The starting design was a nanobody (VHH) modelled against the endoribonuclease YbeY from Actinomycetota.

Target sequence: MSSPPAGPGPVPPTVVVTDDRSGSPRAGEEPVDTDRWARLATDVLVAEGVTGPAELAVAFVDEDTIASLHIEHLGEAGPTDVLSFPLDGSPNGPAADPTDRPGEPRLLGDVVVCPAVARRNAVPPGGYEAELALLVVHGVLHVLGWDHADADQTAAMVARERELLGAAGLERRG

Starting nanobody: QVQLVESGGGLVQVGGSLRLSCVVSGSIPLLGIAGWYRQAPGKRREMVADIRVSGRTSYAGSVKGRFTISRDNAKKTSYLQMNNVKPEDTGVYYCRLQLGGSYWGQGTQVTVSS

The two are predicted to dock like this:
């Protein structure tokens, strides 16, 4: 039998969510509830076993921005719904020199979500809110090393997304 | 094409102040980790300061208390406020944006004169 030590509990991960569409209003652009999506992303990190000081960023961007990131990062034209950028504190991040920041939190990466694409892709019953939630969960799982390169990985990731969304009271489409 | 464009470098007297700016031009936002590095002649490029989206900052020991990094995400700009500069602060200053990989500026010269 081993009891955990009676020290202070692990520091929870920090998620910063920004709406980087401000100052460029377009027709049909509603504000996003950044606090809600920070809570969801934090819950995903905790459920995935992330402990100790760690940081993740989620940014909501317009179509032009995500299309530029899409071609720059993946070489593919056109907007997409979500992109993930793992960092050196993540299993899928670039090889990094960990001594660049000794004693600092693990920097897990960035998730970039396009609400305009999410709105176009949204389907009943959950609609736009469920679609945004799915993209946040999906993006965080990718930062953490989940992938969907084959049918087995796809099925596993879909099942995990359904569990995580269900814990938040949401239904995964499909 | 994404470019990081530094400005504000130049000649400054010992004990003086200088503010460097780095603007992300092109289509990507100021996400990830914004930072400033410097390289004196014959030396390796070294980290000066960086700032995360959360606002958390890190500084090299040689600049703590004298330099301040900040970011303005709406303007896609990071800033390095250099106060009480010393001759050893002379070098080429590069901004960096780390988003998956790294984007680097072309550098701006800072020369501290007595």
């Amino acid at each position: 039998m081993s009891s955990p030590p009676a020290g202070p509990g692990p520091v929870p991960p920090t998620v910063v969510v920004t709406d980087d569409r401000s100052g460029s209003p377009r027709a049909g652009e509603e504000p996003v509830d950044t606090d809600r999506w920070a809570r969801l992303a934090t819950d995903v990190l905790v459920a995935e076993g992330v402990t100790g000081p760690a940081e993740l960023a989620v940014a909501f961007v317009d179509e032009d921005t995500i299309a530029s990131l899409h071609i720059e990062h993946l070489g593919e034209a056109g907007p997409t719904d979500v992109l993930s950028f793992p960092l050196d504190g993540s299993p899928n991040g670039p090889a990094a020199d960990p001594t660049d920041r000794p004693g600092e939190p693990r920097l897990l990466g960035d998730v970039v979500v396009c609400p305009a694409v999410a709105r176009r892709n949204a389907v009943p019953p959950g609609g736009y809110e469920a679609e945004l939630a799915l993209l946040v969960v999906h993006g965080v799982l990718h930062v953490l090393g989940w992938d969907h390169a084959d049918a087995d990985q796809t099925a596993a990731m879909v099942a995990r997304e359904r569990e995580l969304l269900g814990a938040a009271g949401l239904e995964r489409r499909g | 094409q994404v470019q990081l464009v530094e400005s504000g470098g130049g000649l400054v007297q010992v004990g003086g102040s200088l503010r460097l700016s780095c603007v992300v031009s092109g289509s990507i936002p100021l996400l990830g980790i914004a930072g400033w590095y410097r390289q004196a002649p014959g030396k390796r490029r070294e980290m000066v300061a960086d700032i995360r989206v959360s606002g958390r900052t890190s500084y090299a020991g040689s600049v703590k208390g004298r330099f301040t990094i900040s970011r303005d995400n709406a303007k896609k700009t990071s800033y390095l406020q250099m106060n009480n500069v010393k001759p050893e602060d002379t070098g080429v200053y590069y901004c960096r944006l780390q988003l998956g990989g790294s984007y680097w500026g072309q550098g701006t010269q800072v020369t501290v004169s007595s």

Residues are numbered sequentially along each chain, not by an antibody scheme. CDR1 lay along a target helix at T65, S68 and L69. CDR2 formed salt bridges with the target's E55, R101 and E104, while CDR3 rested against its F85, L87 and D110. All structures and outcomes described here were computed, and none was tested in the laboratory.

The first mutant carried R56H in CDR2, where the arginine had formed a salt bridge with target E55 and lain against P105. It ranked better than the starting design, and the edit was kept. H56 made only light contact with target E55, E104 and P105. The salt bridge was evidently dispensable, perhaps because binder R52 already paired with E55.

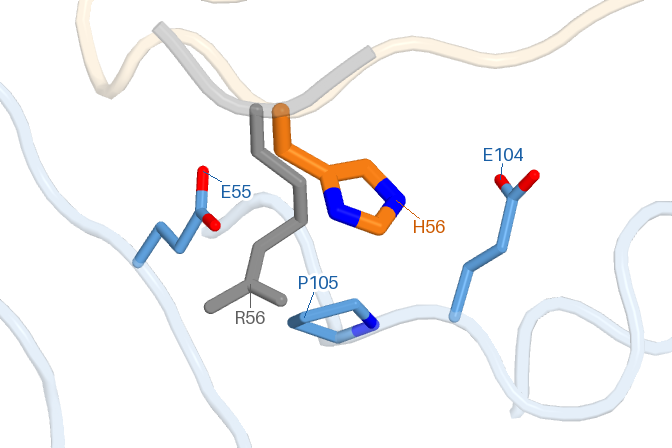
R56H near target E55, E104 and P105, with the old side chain in gray, the new one in orange and target residues in blue. Dashes in these pictures mark polar contacts in a single prediction; only those that persist from model to model count as bonds in the text.

In CDR1, L31I replaced a leucine that grazed target D20, A59 and V112. The modelled interface improved, and this mutant became the best design so far. I31 kept those light contacts and also reached target L69. Its branch near the backbone may have suited this largely nonpolar patch, though the contacts changed little.

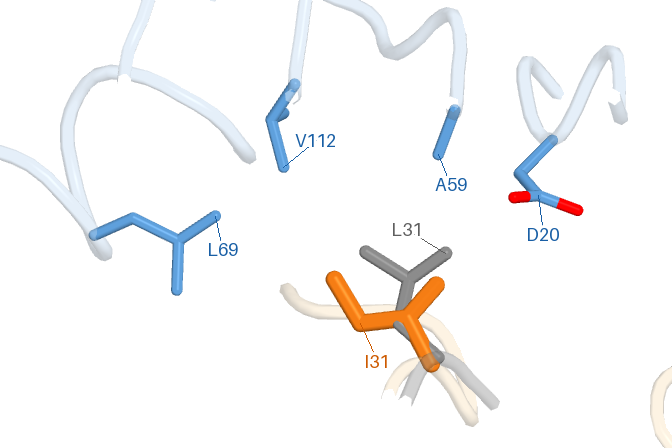
L31I with target D20, A59, L69 and V112.

T57H altered a CDR2 threonine at the fringe of target E104. The mutant scored below the best design so far and was dropped. H57 was just as peripheral, but binder H56 lost its packing on E104, and binder Y103 exchanged a hydrogen bond to target E72 for packing. Any cost was probably indirect.

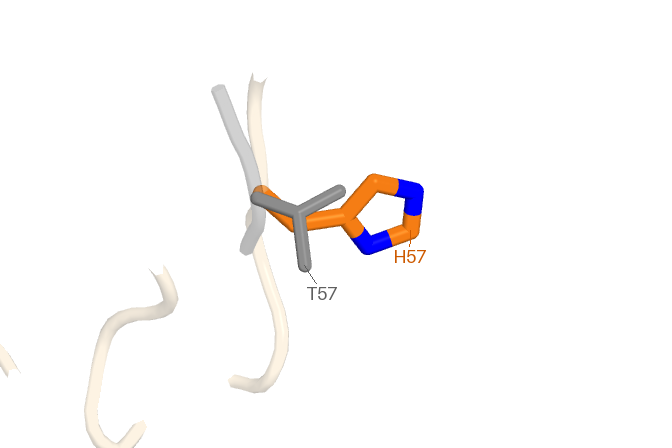
T57H, with no target residue near enough to be drawn.

G100I added a branched side chain to a CDR3 glycine that lightly touched target F85, P86 and L87. Predicted affinity fell sharply, and the edit was discarded. The mutant could not be placed reliably on the target. The loop may have needed glycine's small size or backbone freedom.

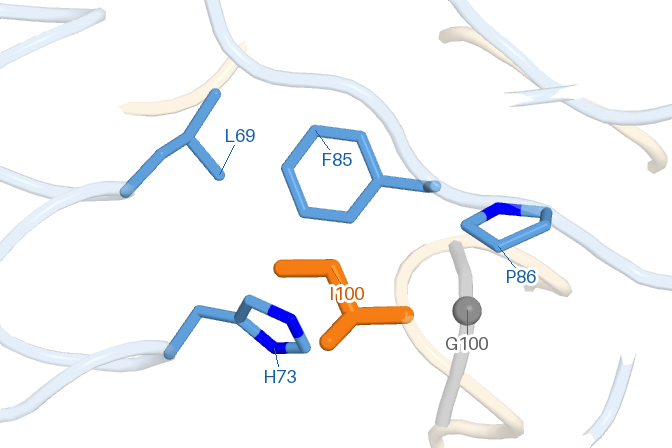
G100I with target L69, H73, F85 and P86.

R52K changed the CDR2 arginine that paired with target E55, hydrogen-bonded to the P105 backbone and lay on L107. This mutant ranked far worse and was set aside. K52 stayed on L107 and paired with target E104, but lost the E55 and P105 bonds and sat near the like charge of target R101. Binder S27 also lost its hydrogen bond to target S68. Lysine's single amine probably could not bridge several partners as arginine's broad guanidinium group had.

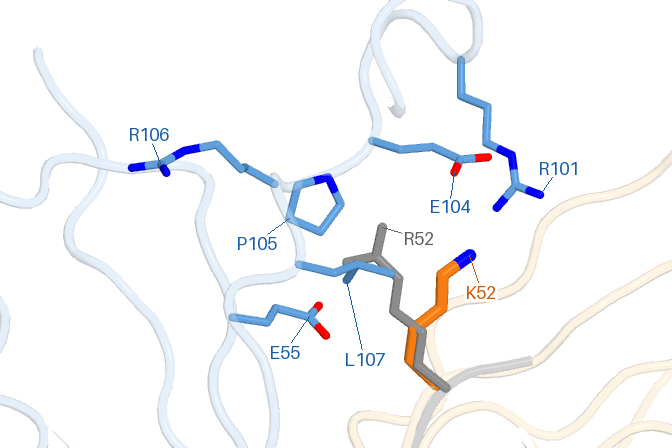
R52K with target E55, R101, E104, P105, R106 and L107.

T57R and G100Y were made together, at binder positions that had only skimmed target E104 and F85–L87, respectively. The mutant was predicted to bind much worse, and neither edit was kept. No dependable pose emerged. Bulk at position 100 was a plausible cause, given G100I, but the two effects could not be separated.

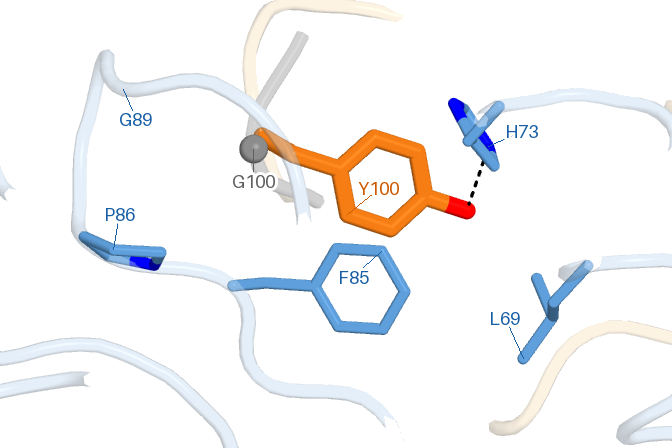
G100Y with target L69, H73, F85, P86 and G89.

P29Y replaced a CDR1 proline that rested on target D20. The modelled interface deteriorated markedly, so the proline stayed. Y29 found no stable partner, and the nanobody shifted. Binder I31 gained packing on target A59, but S27 lost its bond to target S68, and R52 approached the positive target R101. The proline's rigid ring had probably helped to shape the loop.

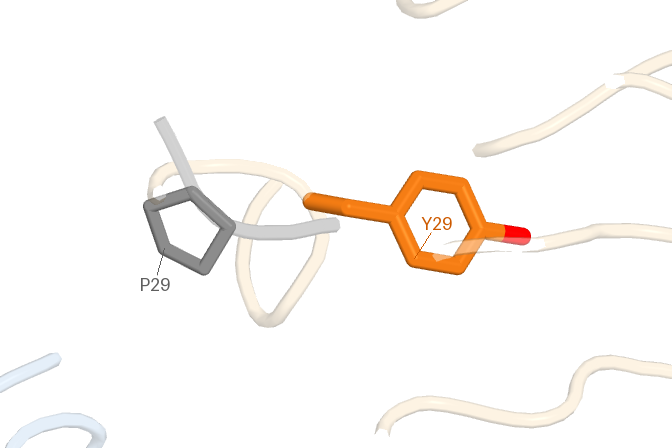
P29Y, with the old binder laid onto the new pose and no target residue near enough to be drawn.

S54T added a methyl group to the CDR2 serine that hydrogen-bonded to target E55. It scored far below the best design so far and was not retained. T54 lay against target V16 instead of making that bond. Binder R52 lost its bond to the target P105 backbone, and binder I28 and L99 lost packing on the target helix. Even this small addition seemed to disturb the wider fit.

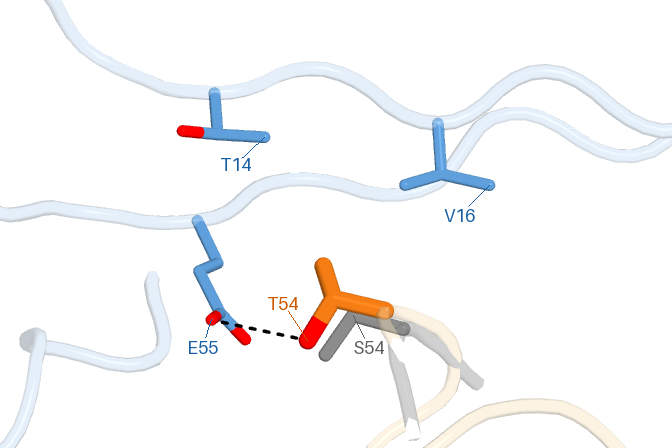
S54T with target T14, V16 and E55.

G100F put an aromatic ring on the CDR3 glycine bordering target F85, P86 and L87. The mutant ranked worse, and the glycine remained. F100 packed against target L69, H73, F85 and V112, but the pose moved. Binder L30 and I31 gained contacts on the target's D20 and A57/A59, respectively, while S27 and I28 lost theirs with its T65 and S68. Accommodating the ring apparently cost more than its packing returned.

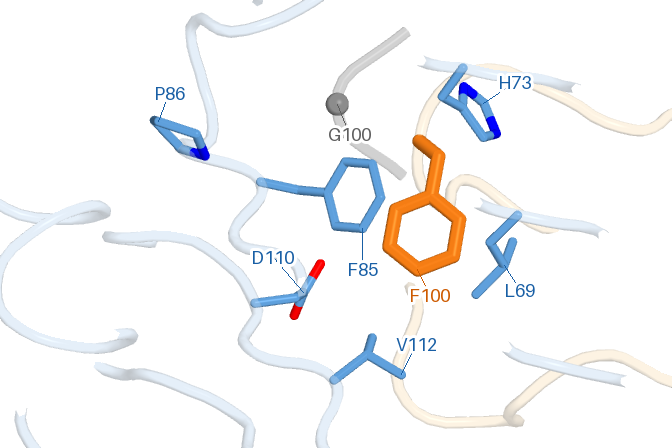
G100F with target L69, H73, F85, P86, D110 and V112.

L99G removed the CDR3 side chain that lay against target L69, F85 and D110. Predicted affinity fell steeply, and the edit was abandoned. The nanobody adopted a different pose, with G99 just brushing target P86. The leucine had probably helped to anchor the original orientation.

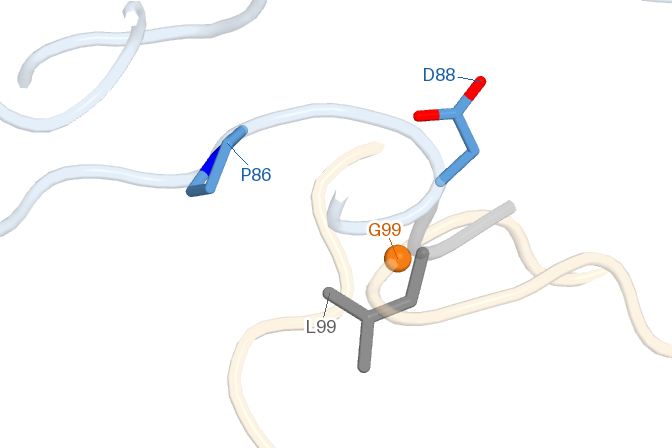
L99G with target P86 and D88, the old binder laid onto the new pose.

L99S exchanged the same leucine, with its contacts to target L69, F85 and D110, for a small polar residue. The mutant ranked about level with the best design so far and did not replace it. Again the pose differed, and S99 only grazed target L87. Leucine thus seemed to specify the pose, but the contacts did not explain why serine fared so much better than glycine.

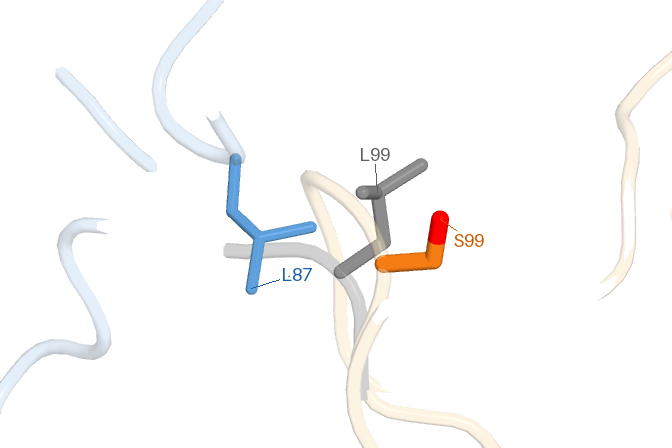
L99S with target L87, the old binder laid onto the new pose.

L30P and V53T were introduced together. In CDR1, L30 had no consistent target contact, and in CDR2, V53 sat on target V16. The mutant was predicted to bind better, and both edits were carried forward. P30 packed against target T18 and D20, and T53 against V16 and A57. Binder P29 and I31 gained packing on target A59 and A57, respectively. Binder S27 gave up its hydrogen bonds to the helix and replaced I28 against target T65. A stiffer CDR1 may have settled onto the target's strands, although neither edit could be credited alone.

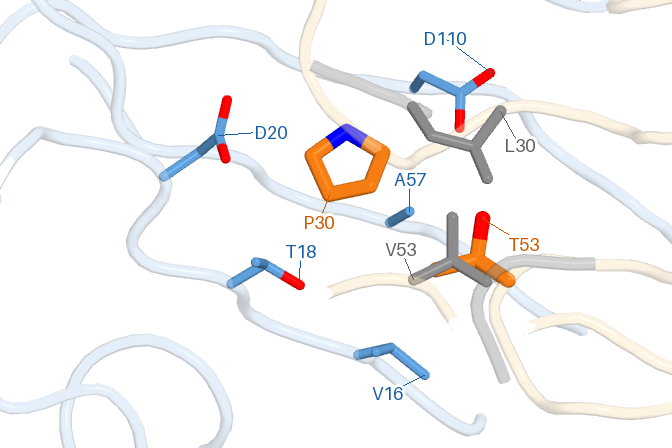
V53T and L30P with target V16, T18, D20, A57 and D110.

I28L was combined with R52Q. Binder I28 had rested on target L69, while R52 paired with target E55 and E104, bonded to the P105 backbone and lay on L107. The modelled interface deteriorated, and the pair was dropped. L28 still met L69, whereas Q52 merely packed against E55 and L107. Binder T53 and S54 gained backbone hydrogen bonds with E55, but S58 lost its bond to target R101. Loss of the arginine's polar network was the likelier cause, though this was not isolated.

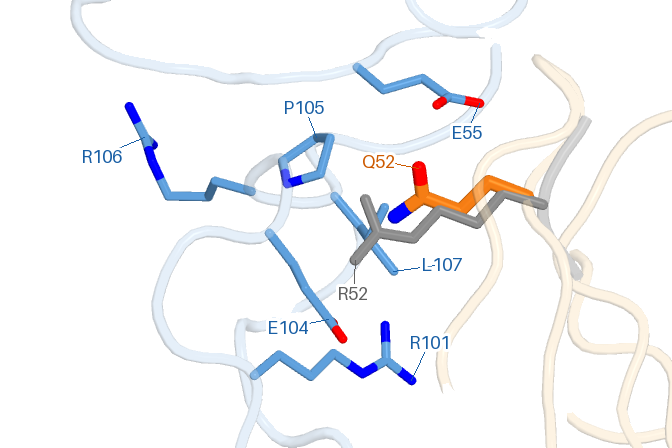
R52Q with target E55, R101, E104, P105, R106 and L107.

G32S modified a CDR1 glycine in slight contact with target D110. It ranked far worse and was discarded. S32 touched D110 just as lightly. Binder L99 gained packing on target L69, and framework K76 lost a salt bridge with target D20. These changes hardly explained so large an effect, and the loop may have required a backbone conformation that favors glycine.

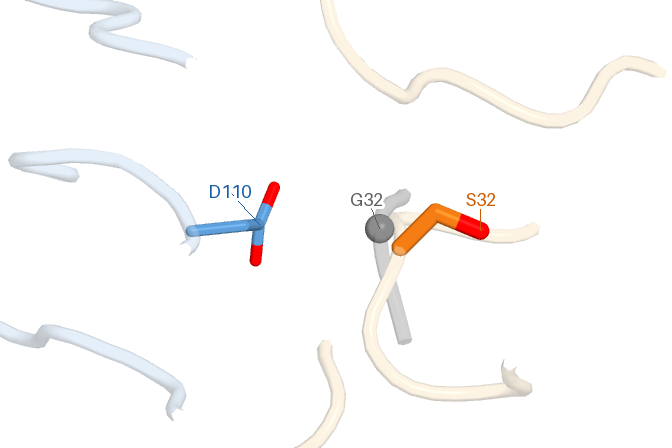
G32S with target D110.

S27G was paired with R52K. Binder S27 had lain on target T65, and R52 had engaged target E55, E104, P105 and L107. The mutant scored below the best design so far, and neither edit was adopted. G27 only brushed target S68. K52 again held E104 and L107 without E55 or P105, close to the positive target R101. Binder S58 lost its bond to R101, while V2 gained packing on target E72. The result agreed with R52K alone and left the effect of S27G uncertain.

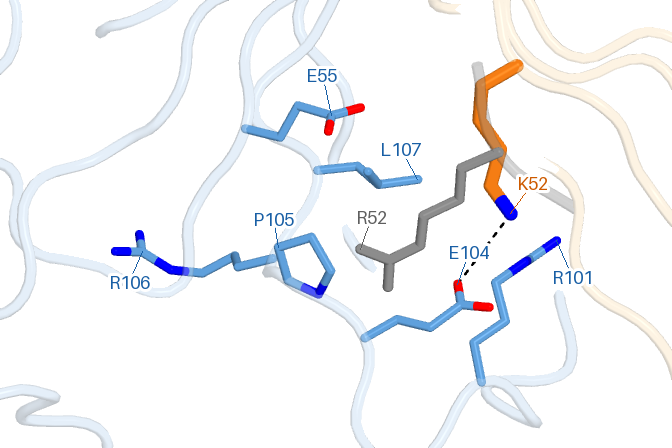
R52K with target E55, R101, E104, P105, R106 and L107.

G100H and G101S changed adjacent CDR3 glycines, both lightly touching target H73 and the former also F85. Predicted affinity fell, so both glycines stayed. H100 packed against F85, and S101 remained marginal to H73. Binder G32 gained a backbone hydrogen bond with target D110, but I31 lost its packing on target A57 and A59, and S58 its bond to target R101. As with phenylalanine, a ring at position 100 may have unsettled other loops, although G101S could have contributed.

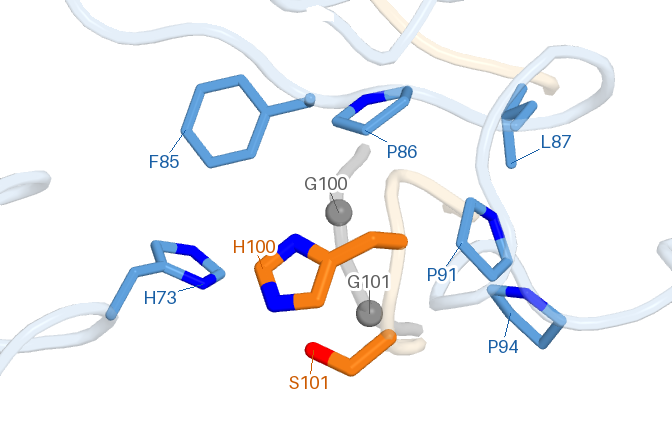
G100H and G101S with target H73, F85, P86, L87, P91 and P94.

Y103I replaced the CDR3 tyrosine that hydrogen-bonded to target E72 and H73 and also packed against E72. The mutant was predicted to bind worse and was not kept. I103 retained only a glancing contact with E72, probably because it lacked tyrosine's reach and hydroxyl group.

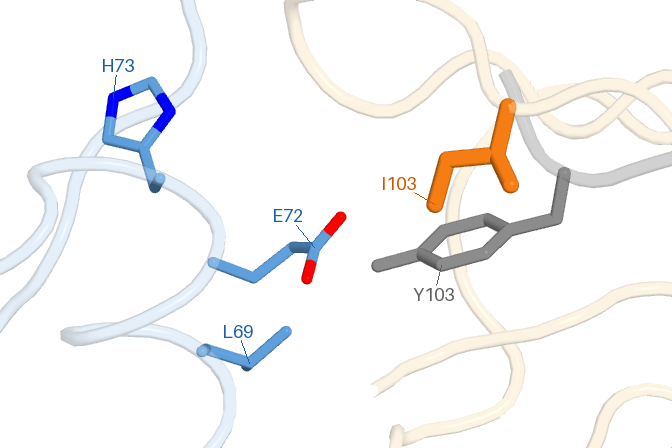
Y103I with target L69, E72 and H73.

The best design overall carried L30P, L31I, V53T and R56H. It ranked far better than the starting design, and its interface was predicted with confidence.

Final nanobody: QVQLVESGGGLVQVGGSLRLSCVVSGSIPPIGIAGWYRQAPGKRREMVADIRTSGHTSYAGSVKGRFTISRDNAKKTSYLQMNNVKPEDTGVYYCRLQLGGSYWGQGTQVTVSS

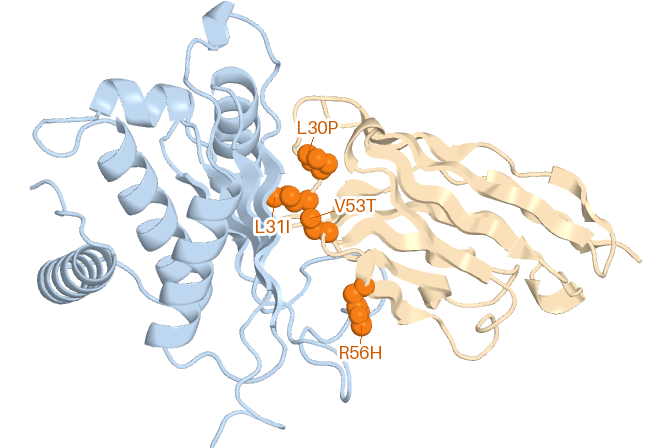
The final complex, with the target in pale blue, the binder in pale orange and side chains that differ from the start as orange spheres.

On this target, the predictions favored compact side chains over the strands and nearby loops. Binder P29, P30, I31 and T53 together covered target V16, T18, D20, A57, A59 and V61. Nonpolar I28, I33 and L99 met target L69, L87/L107 and F85, respectively, and L99 appeared to hold the orientation. The charged patch favored arginine at binder position 52, bridging target E55, E104 and the P105 backbone. Around it, binder S54 bonded to E55, D50 and S58 engaged target R101, and histidine was preferred to arginine at position 56. At the edges, binder Y103 supplied hydrogen bonds to target E72 and H73, and K76 paired with target D20.

The predictions argued against adding side chains at binder G32 or G100, enlarging P29, S54 or T57, and replacing R52 or Y103 with residues unable to make their polar contacts. Extra contact at one position was not favored when it came with a poorer fit across the other loops.